Designing an antibody Fv against a three-helix bundle dimerization domain

A lone tryptophan marks the binding site on this target, a three-helix bundle dimerization domain-containing protein from the Terrabacteria group. Nothing here is measured: every structure and outcome is a computed prediction.

Target sequence: MTAESTASNHVLMPSSDEIRRLEELPDRLAQRFPAISTWTITTIVHEVHHGFDGRPVREFVPLLVERVAARQLVSAVR

Starting binder: VH: QITLKESGPTLVKPTQTLTLTCTFSGFSLSTSSRFYSWIRQPPGKALEWLASILGYFREFYNPSLKSRLTVTKDTSKNQVVLTMTNMDPVDTATYYCARSKGHVFKYWGQGTLVTVSS VL: DIQMTQSPSSLSTSVGDRVTITCRASQDILKYLAWYQQKPGKAPKLLIYDTSKLASGVASRFSGSGSGTDFTFTISSLQPEDVATYFCQQPMREPMTFGQGTKLEIK

Modelled complex:
């Protein structure tokens, strides 16, 4: 069963505020990591965000996504 | 489970506009935030990335082809659509739709050959 | 655009042999390199991502290594079902680009 299957019926859509904050992350991170394409940064942000699917408290998800994605990008340039 | 299928014309004349549709099964575009991409392969040649659309409405285009490409999604039909204007015989290729896992392509459609000739 | 150059362009070898294919990027792509297998008339299948990570469901005889500009793909013991063309891919810079492929055959 894939993560996109209907068996995950309790997975809720992110709020519009959460989505808006996530949309800003790739461009902000790209300024810090100019050697990495915006495409790659965007895909990392989305994969990290999916790791928070099902978390009951969501108000800090965009901040946590940014921290985790930045950590992965720092590791990638080393 | 997750399947992708390309559909559209298989023969197009030079200067015409190509419209290809990728139909998804096994998940819903309205509840998924994944990258959906179009990639082509001329006979005997390397794959070439064309365009991608993110579930949050962000679109990415190959810069060399950007003026000719539009990618959109239609969540009501569970489809992603590619439009490519001003087709030329050099655009003859197998066109694939794909869904990413991370920054690479895990799920692919079977592909559709589009021939551009007079 | 980042040019991906594969070597060799084709290879013919025997079942059980070790196979090595190389991919060179025209610019530093760190560890962001993937390998795909493609059989005639079929879509590519992802084998390896981030240089060395095996995709789920992929046999352990496939492996990858390298960094920066020079990358290697290895099949430790060639099986009959491994007859295919193999491509490298970089997503590091837009546009993402693919190698021309290496056609692998059995003698």

The prefixes H: and L: mark the binder's heavy and light chains, each numbered sequentially, and unprefixed residues belong to the target. At the start, that tryptophan, Trp39, is surrounded by H:Phe35, H:Ser52, H:Phe60, H:Phe105 and L:Met96. The starting binder is our first running best.

1. H:S52H/H:L54F/H:Y56R alters CDR-H2, where the serine rests on Trp39, the leucine meets His46, and the tyrosine touches Ile19 and hydrogen-bonds to His49. The predicted interaction loses strength against the running best. H:His52 hydrogen-bonds to Trp39 and H:Phe54 reaches Thr42 and His46, but H:Arg56 finds no steady partner and H:Phe60 leaves Trp39 and Thr42. The new rings may crowd their neighbours.

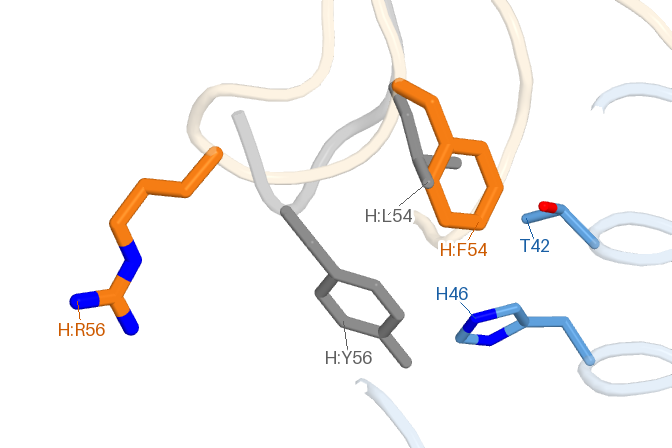
H:Y56R and H:L54F near Thr42 and His46, with the old binder laid onto the new pose, old side chains gray, new ones orange and target residues blue. Each close-up shows one of several predicted models, with close polar atoms joined by dashes; the discussion ignores those that don't recur across predictions.

2. H:R34K/H:Y107R/L:Y32E replaces an arginine paired with Glu47, a heavy-chain tyrosine without steady contact, and a light-chain tyrosine lying on Thr40 and Ala76. Predicted recognition is far poorer than in the running best. No reliable pose emerges, so contacts cannot explain this, though a carboxylate is plausibly a poor substitute for a packing ring.

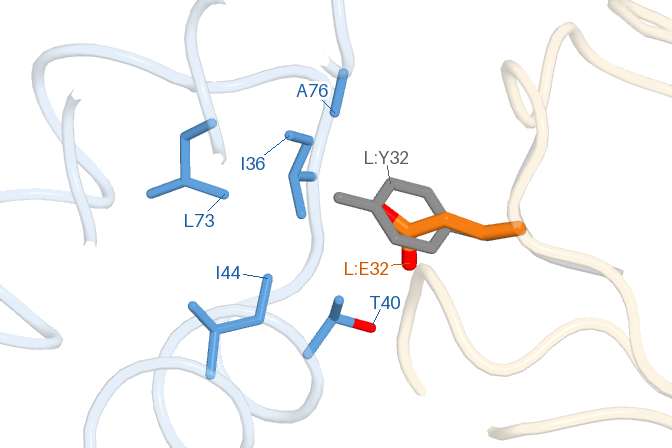
L:Y32E laid onto the earlier pose, beside Ile36, Thr40, Ile44, Leu73 and Ala76.

3. H:S37N/H:F60G/L:L30I changes a serine grazing Trp39, a phenylalanine covering Thr38, Trp39 and Thr42, and a leucine on Val77. This mutant is predicted to stick worse than the running best. L:Ile30 touches both Ala76 and Val77, but H:Asn37 has no steady contact and H:Gly60 only brushes Trp39. Glycine probably leaves a gap beside the indole.

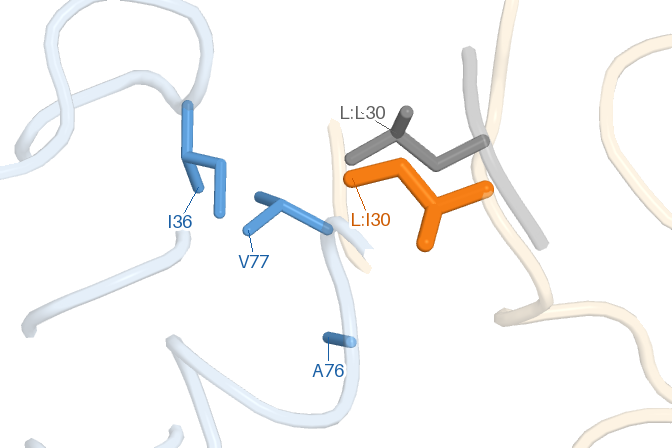
L:L30I beside Ile36, Ala76 and Val77.

4. H:G26T/H:F60L/L:E94Y changes the same phenylalanine, a glycine without steady contact, and a glutamate grazing Ser37. The binder is predicted to hold on more tightly than the running best, and all three changes carry forward. H:Leu60 keeps Thr38 and Trp39, H:Leu54 moves from His46 onto Trp39 and Thr42, and L:Tyr94 lies against Ser37. Better packing may outweigh the lost salt bridge between H:Arg34 and Glu47, but no single change can be credited.

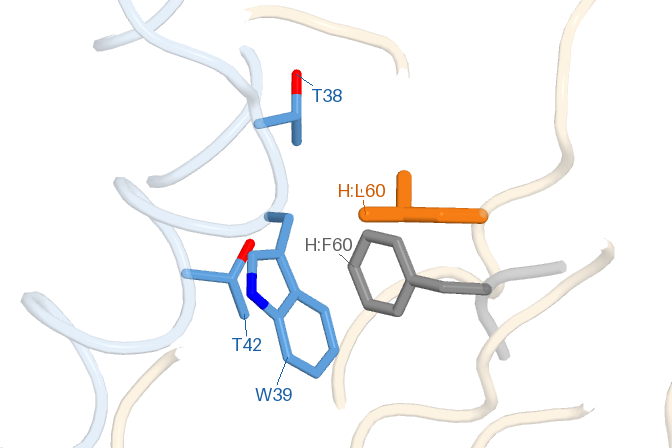
H:F60L beside Thr38, Trp39 and Thr42.

5. H:R58V/H:L60F/H:S100T replaces an arginine paired with Asp27, the leucine on Thr38 and Trp39, and a serine on Trp39. The modelled interaction is much weaker than that of the running best. The pose shifts, with H:Phe60 on Trp39 and Thr42, H:Thr100 on Trp39, and H:Val58 unengaged. Valine cannot pair with a carboxylate, which likely contributes.

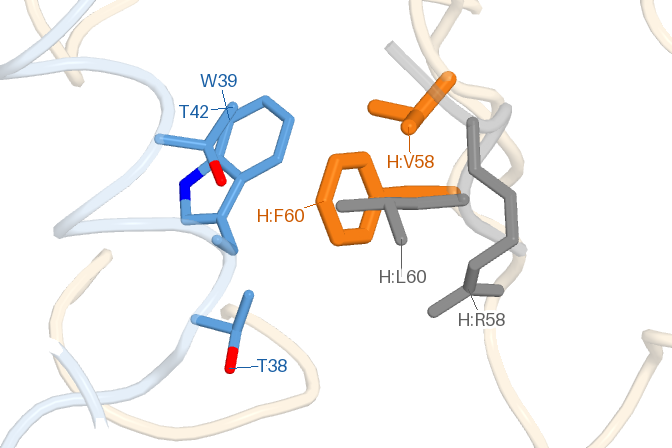
H:L60F and H:R58V with Thr38, Trp39 and Thr42, the old binder laid onto the new pose.

6. In H:S32F/H:K101R/H:G102L, the original serine and lysine lack steady contacts, while the CDR-H3 glycine skims Trp39, Thr43 and Glu47. Computed recognition falls far below that of the running best. H:Leu102 presses on Glu47, H:Arg101 grazes it, H:Phe32 finds no partner, and the binder shifts. A side chain at H:102 may obstruct the loop's close approach to the helix.

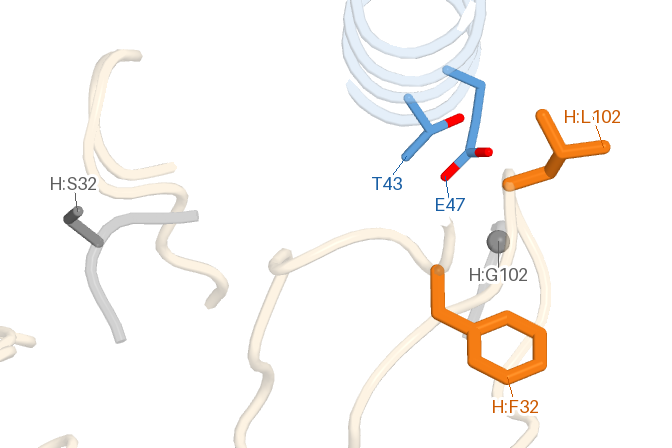
H:G102L and H:S32F, shown with Thr43 and Glu47.

7. H:S37V/H:L54T/H:F57Y changes the serine grazing Trp39, the leucine on Trp39 and Thr42, and a phenylalanine nestled among Leu22, Glu23, Pro26, Thr42, Val45 and His46. The binder is expected to stick far worse than the running best. H:Val37 meets Trp39, but H:Thr54 disengages and H:Tyr57 loses Leu22 and His46. Threonine may be too short, and the tyrosine hydroxyl may fit poorly between the helices.

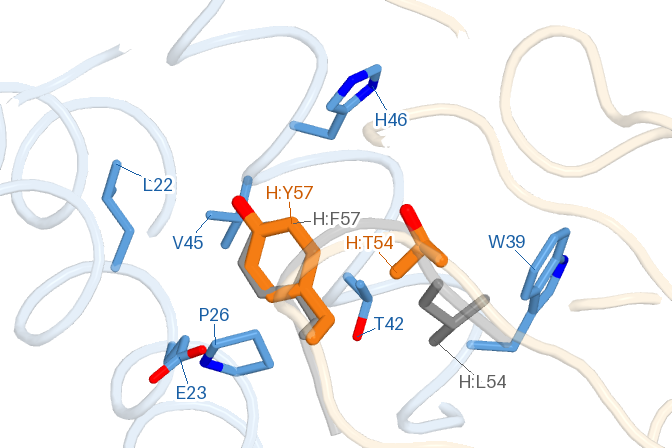
H:F57Y and H:L54T among Leu22, Glu23, Pro26, Trp39, Thr42, Val45 and His46.

8. H:S52F/L:P91L/L:M92F replaces a serine on Trp39 and two CDR-L3 residues. The proline's backbone hydrogen-bonds to Ser37 and Thr40, while the methionine touches Ile36 and pairs backbones with Ser37. The predicted hold is looser than that of the running best. H:Phe52 and L:Leu91 both meet Trp39 and L:Phe92 adds backbone bonds to Thr38, but the pose moves and H:Phe57 loses Pro26 and Thr42. Extra bulk around the tryptophan may lever the binder aside.

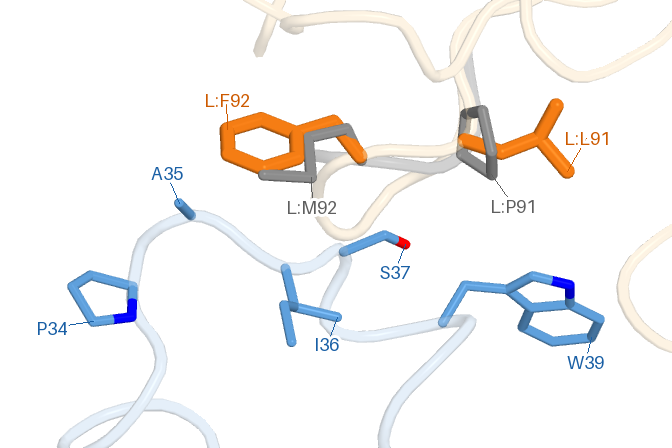
L:M92F and L:P91L near Pro34, Ala35, Ile36, Ser37 and Trp39, the old binder laid onto the new pose.

9. H:F57M/H:S100L/L:Y94Q changes the phenylalanine between the helices, a serine on Trp39 and the tyrosine on Ser37. The predicted interaction weakens greatly against the running best. The binder cannot be placed with confidence, so any reason is tentative: flexible methionine may fill the ring's space poorly, or leucine may crowd Trp39.

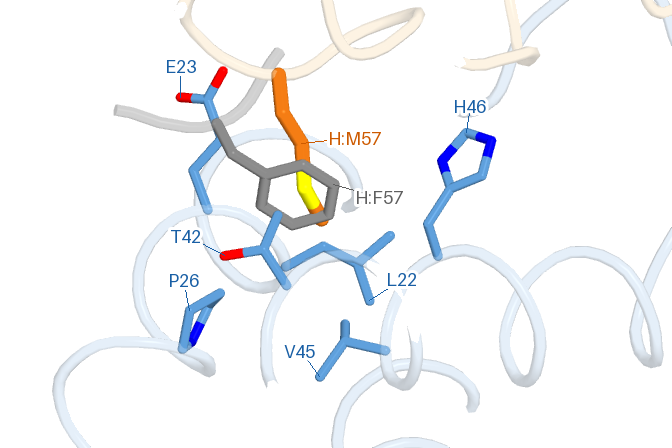
H:F57M among Leu22, Glu23, Pro26, Thr42, Val45 and His46.

10. H:S33R/H:S52Y/H:G102V enlarges three small residues: a serine whose backbone bonds to His46, a serine on Trp39, and the glycine skimming Trp39, Thr43 and Glu47. Modelled recognition is far poorer than in the running best. There is no dependable pose to inspect, but crowding would fit the earlier mutants at H:52 and H:102.

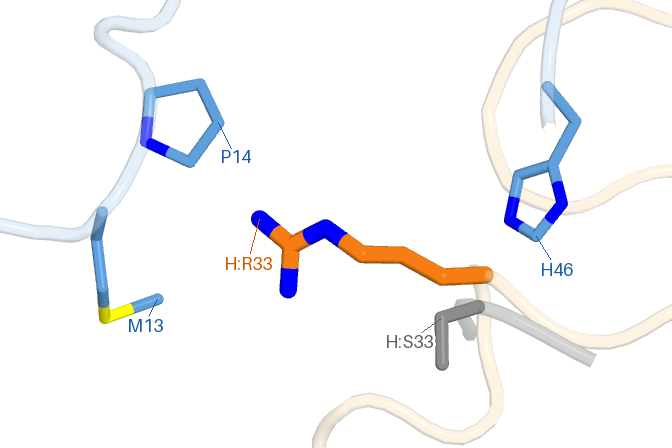
H:S33R laid onto the earlier pose, near Met13, Pro14 and His46.

11. H:F35Y/H:R58N/L:Y32N replaces a ring spanning Trp39, Thr42, Thr43 and His46, the arginine paired with Asp27, and the tyrosine on Ala76. This mutant is predicted to stick far worse than the running best. Its placement is too uncertain to give contacts. A buried hydroxyl, the missing positive charge and the lost light-chain ring are all possible causes.

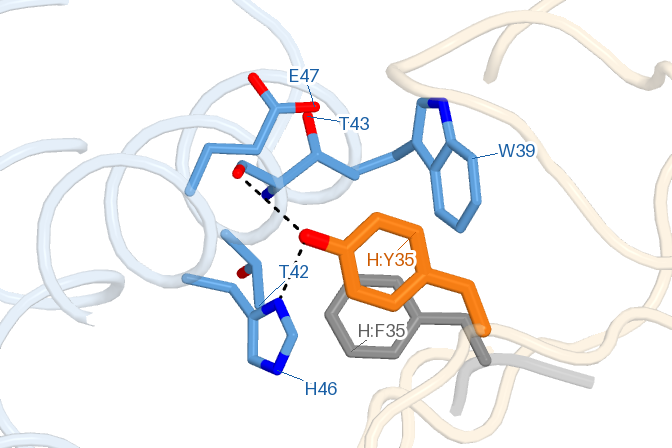
H:F35Y beside Trp39, Thr42, Thr43, His46 and Glu47.

12. H:F57H/H:R58V/L:R93I changes the phenylalanine between the helices, the partner of Asp27, and a light-chain arginine that touches Ala35 and bonds to its backbone. The computed hold is far looser than that of the running best. Again no trustworthy pose appears. Histidine is smaller and more polar than phenylalanine, and valine is uncharged, so CDR-H2 may lose neighbouring anchors together.

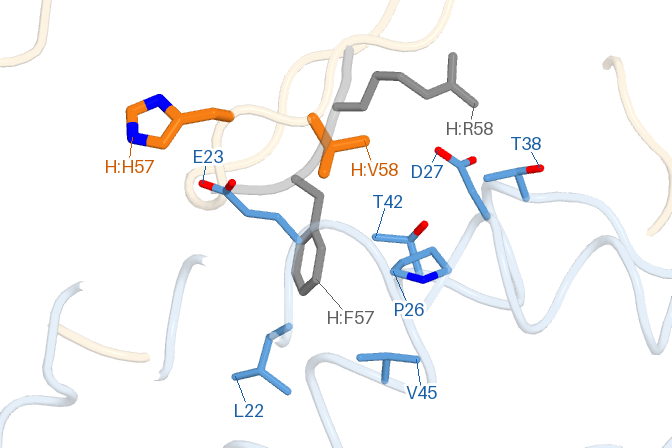
H:F57H and H:R58V laid onto the earlier pose, near Leu22, Glu23, Pro26, Asp27, Thr38, Thr42 and Val45.

13. H:S52F/H:S100T/L:P91G replaces two serines against Trp39 and the proline bonded to Ser37 and Thr40. The predicted interaction loses strength against the running best. In a shifted pose, H:Phe52 meets Trp39, H:Thr100 disengages, L:Gly91 keeps only the Ser37 bond, and H:Phe35 leaves Trp39 and Thr42. The added ring may displace H:Phe35, while glycine may slacken CDR-L3.

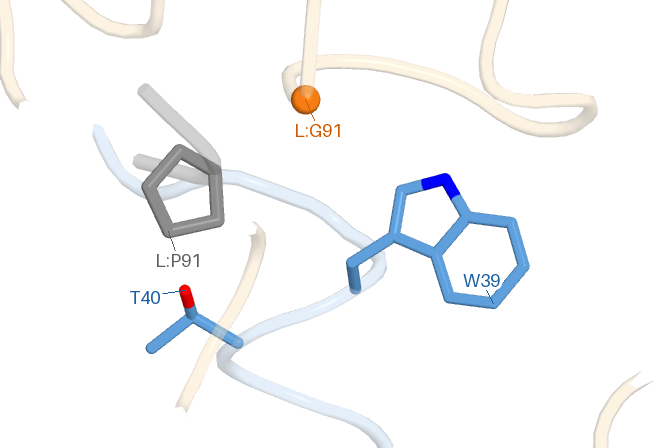
L:P91G beside Trp39 and Thr40.

14. H:H103I/L:M92Y/L:Y94N changes a histidine that touches Thr43 and bonds through its backbone to Trp39, the methionine on Ile36, and the tyrosine on Ser37. Predicted recognition improves over the running best, and these changes carry forward. The old contacts persist, while H:Ile103 adds Thr40 and L:Tyr92 adds Val77. Wider nonpolar contact is a likely reason, although the changes are not tested separately.

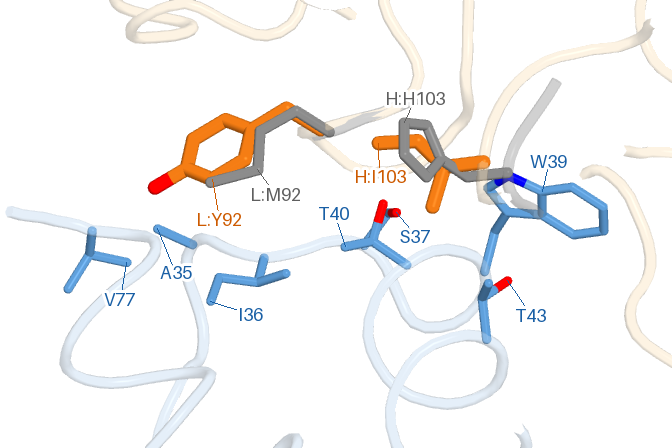
L:M92Y and H:H103I with Ala35, Ile36, Ser37, Trp39, Thr40, Thr43 and Val77.

15. H:L60F/L:Y32F/L:R93S replaces the leucine on Thr38 and Trp39, a tyrosine now hydrogen-bonded to the Ala76 backbone, and an arginine now grazing Ala35 and Ser37. The binder is expected to stick far worse than the running best. L:Phe32 touches Thr40 and Ala76 without that bond, and L:Ser93 brushes Ser37. H:Phe60 occupies Trp39 and Thr42 as H:Leu54 leaves them. This rearrangement and the missing hydroxyl may both matter, despite the restored salt bridge from H:Arg34 to Glu47.

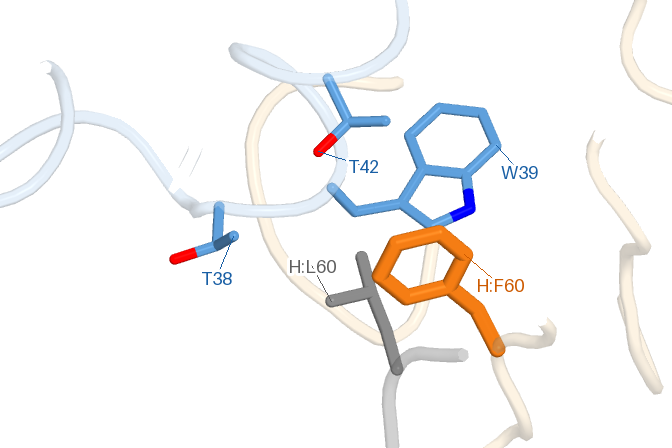
H:L60F beside Thr38, Trp39 and Thr42.

16. H:S33G/L:R93S/L:M96L changes the serine bonded to His46, the arginine grazing Ala35 and Ser37, and a methionine on Trp39. The binder is predicted to hold on more loosely than the running best. L:Ser93 and L:Leu96 keep similar contacts, but H:Gly33 only brushes His46. Because the lost bond comes from the backbone, glycine's flexibility may be responsible.

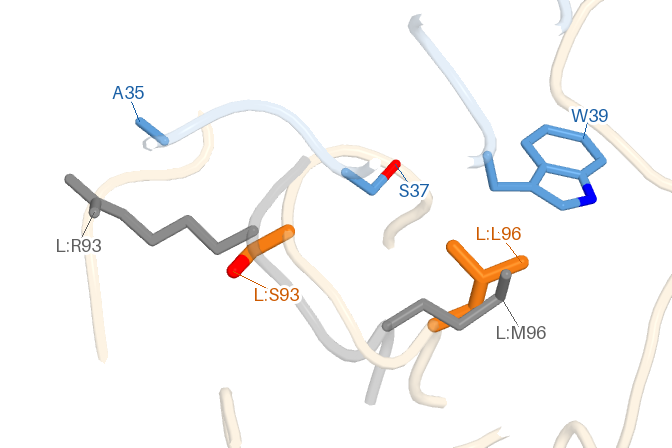
L:M96L and L:R93S beside Ala35, Ser37 and Trp39.

The best design overall is mutant 14, which carries H:G26T/H:F60L/H:H103I/L:M92Y/L:E94N relative to the start. It is predicted to bind far better than the starting binder, with a confidently modelled interface.

Final binder: VH: QITLKESGPTLVKPTQTLTLTCTFSTFSLSTSSRFYSWIRQPPGKALEWLASILGYFRELYNPSLKSRLTVTKDTSKNQVVLTMTNMDPVDTATYYCARSKGIVFKYWGQGTLVTVSS VL: DIQMTQSPSSLSTSVGDRVTITCRASQDILKYLAWYQQKPGKAPKLLIYDTSKLASGVASRFSGSGSGTDFTFTISSLQPEDVATYFCQQPYRNPMTFGQGTKLEIK

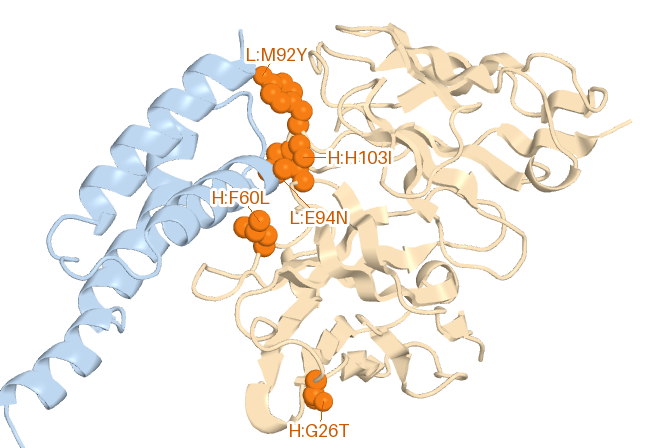
The final complex, with the target pale blue, the binder pale orange and side chains that differ from the start as orange spheres.

Since every mutant combines changes, what this target wants at each position is an inference. The predictions favor a close nonpolar enclosure for Trp39, built from H:Phe35, H:Leu54, H:Leu60, H:Phe105 and L:Met96, with small residues at H:52, H:100 and H:102. On one side, they favor phenylalanine at H:57 between the helices and arginine at H:58 opposite Asp27. On the other, they favor backbone hydrogen bonds from L:Pro91 and L:Tyr92 to Ser37, tyrosines at L:32 and L:92 reaching Ala76 and Val77, and a branched nonpolar residue at H:103 against Thr40 and Thr43. They disfavor added bulk around the tryptophan, more polar side chains at H:54 or H:57, loss of the charge at H:58, and glycine at H:33, H:60 or L:91.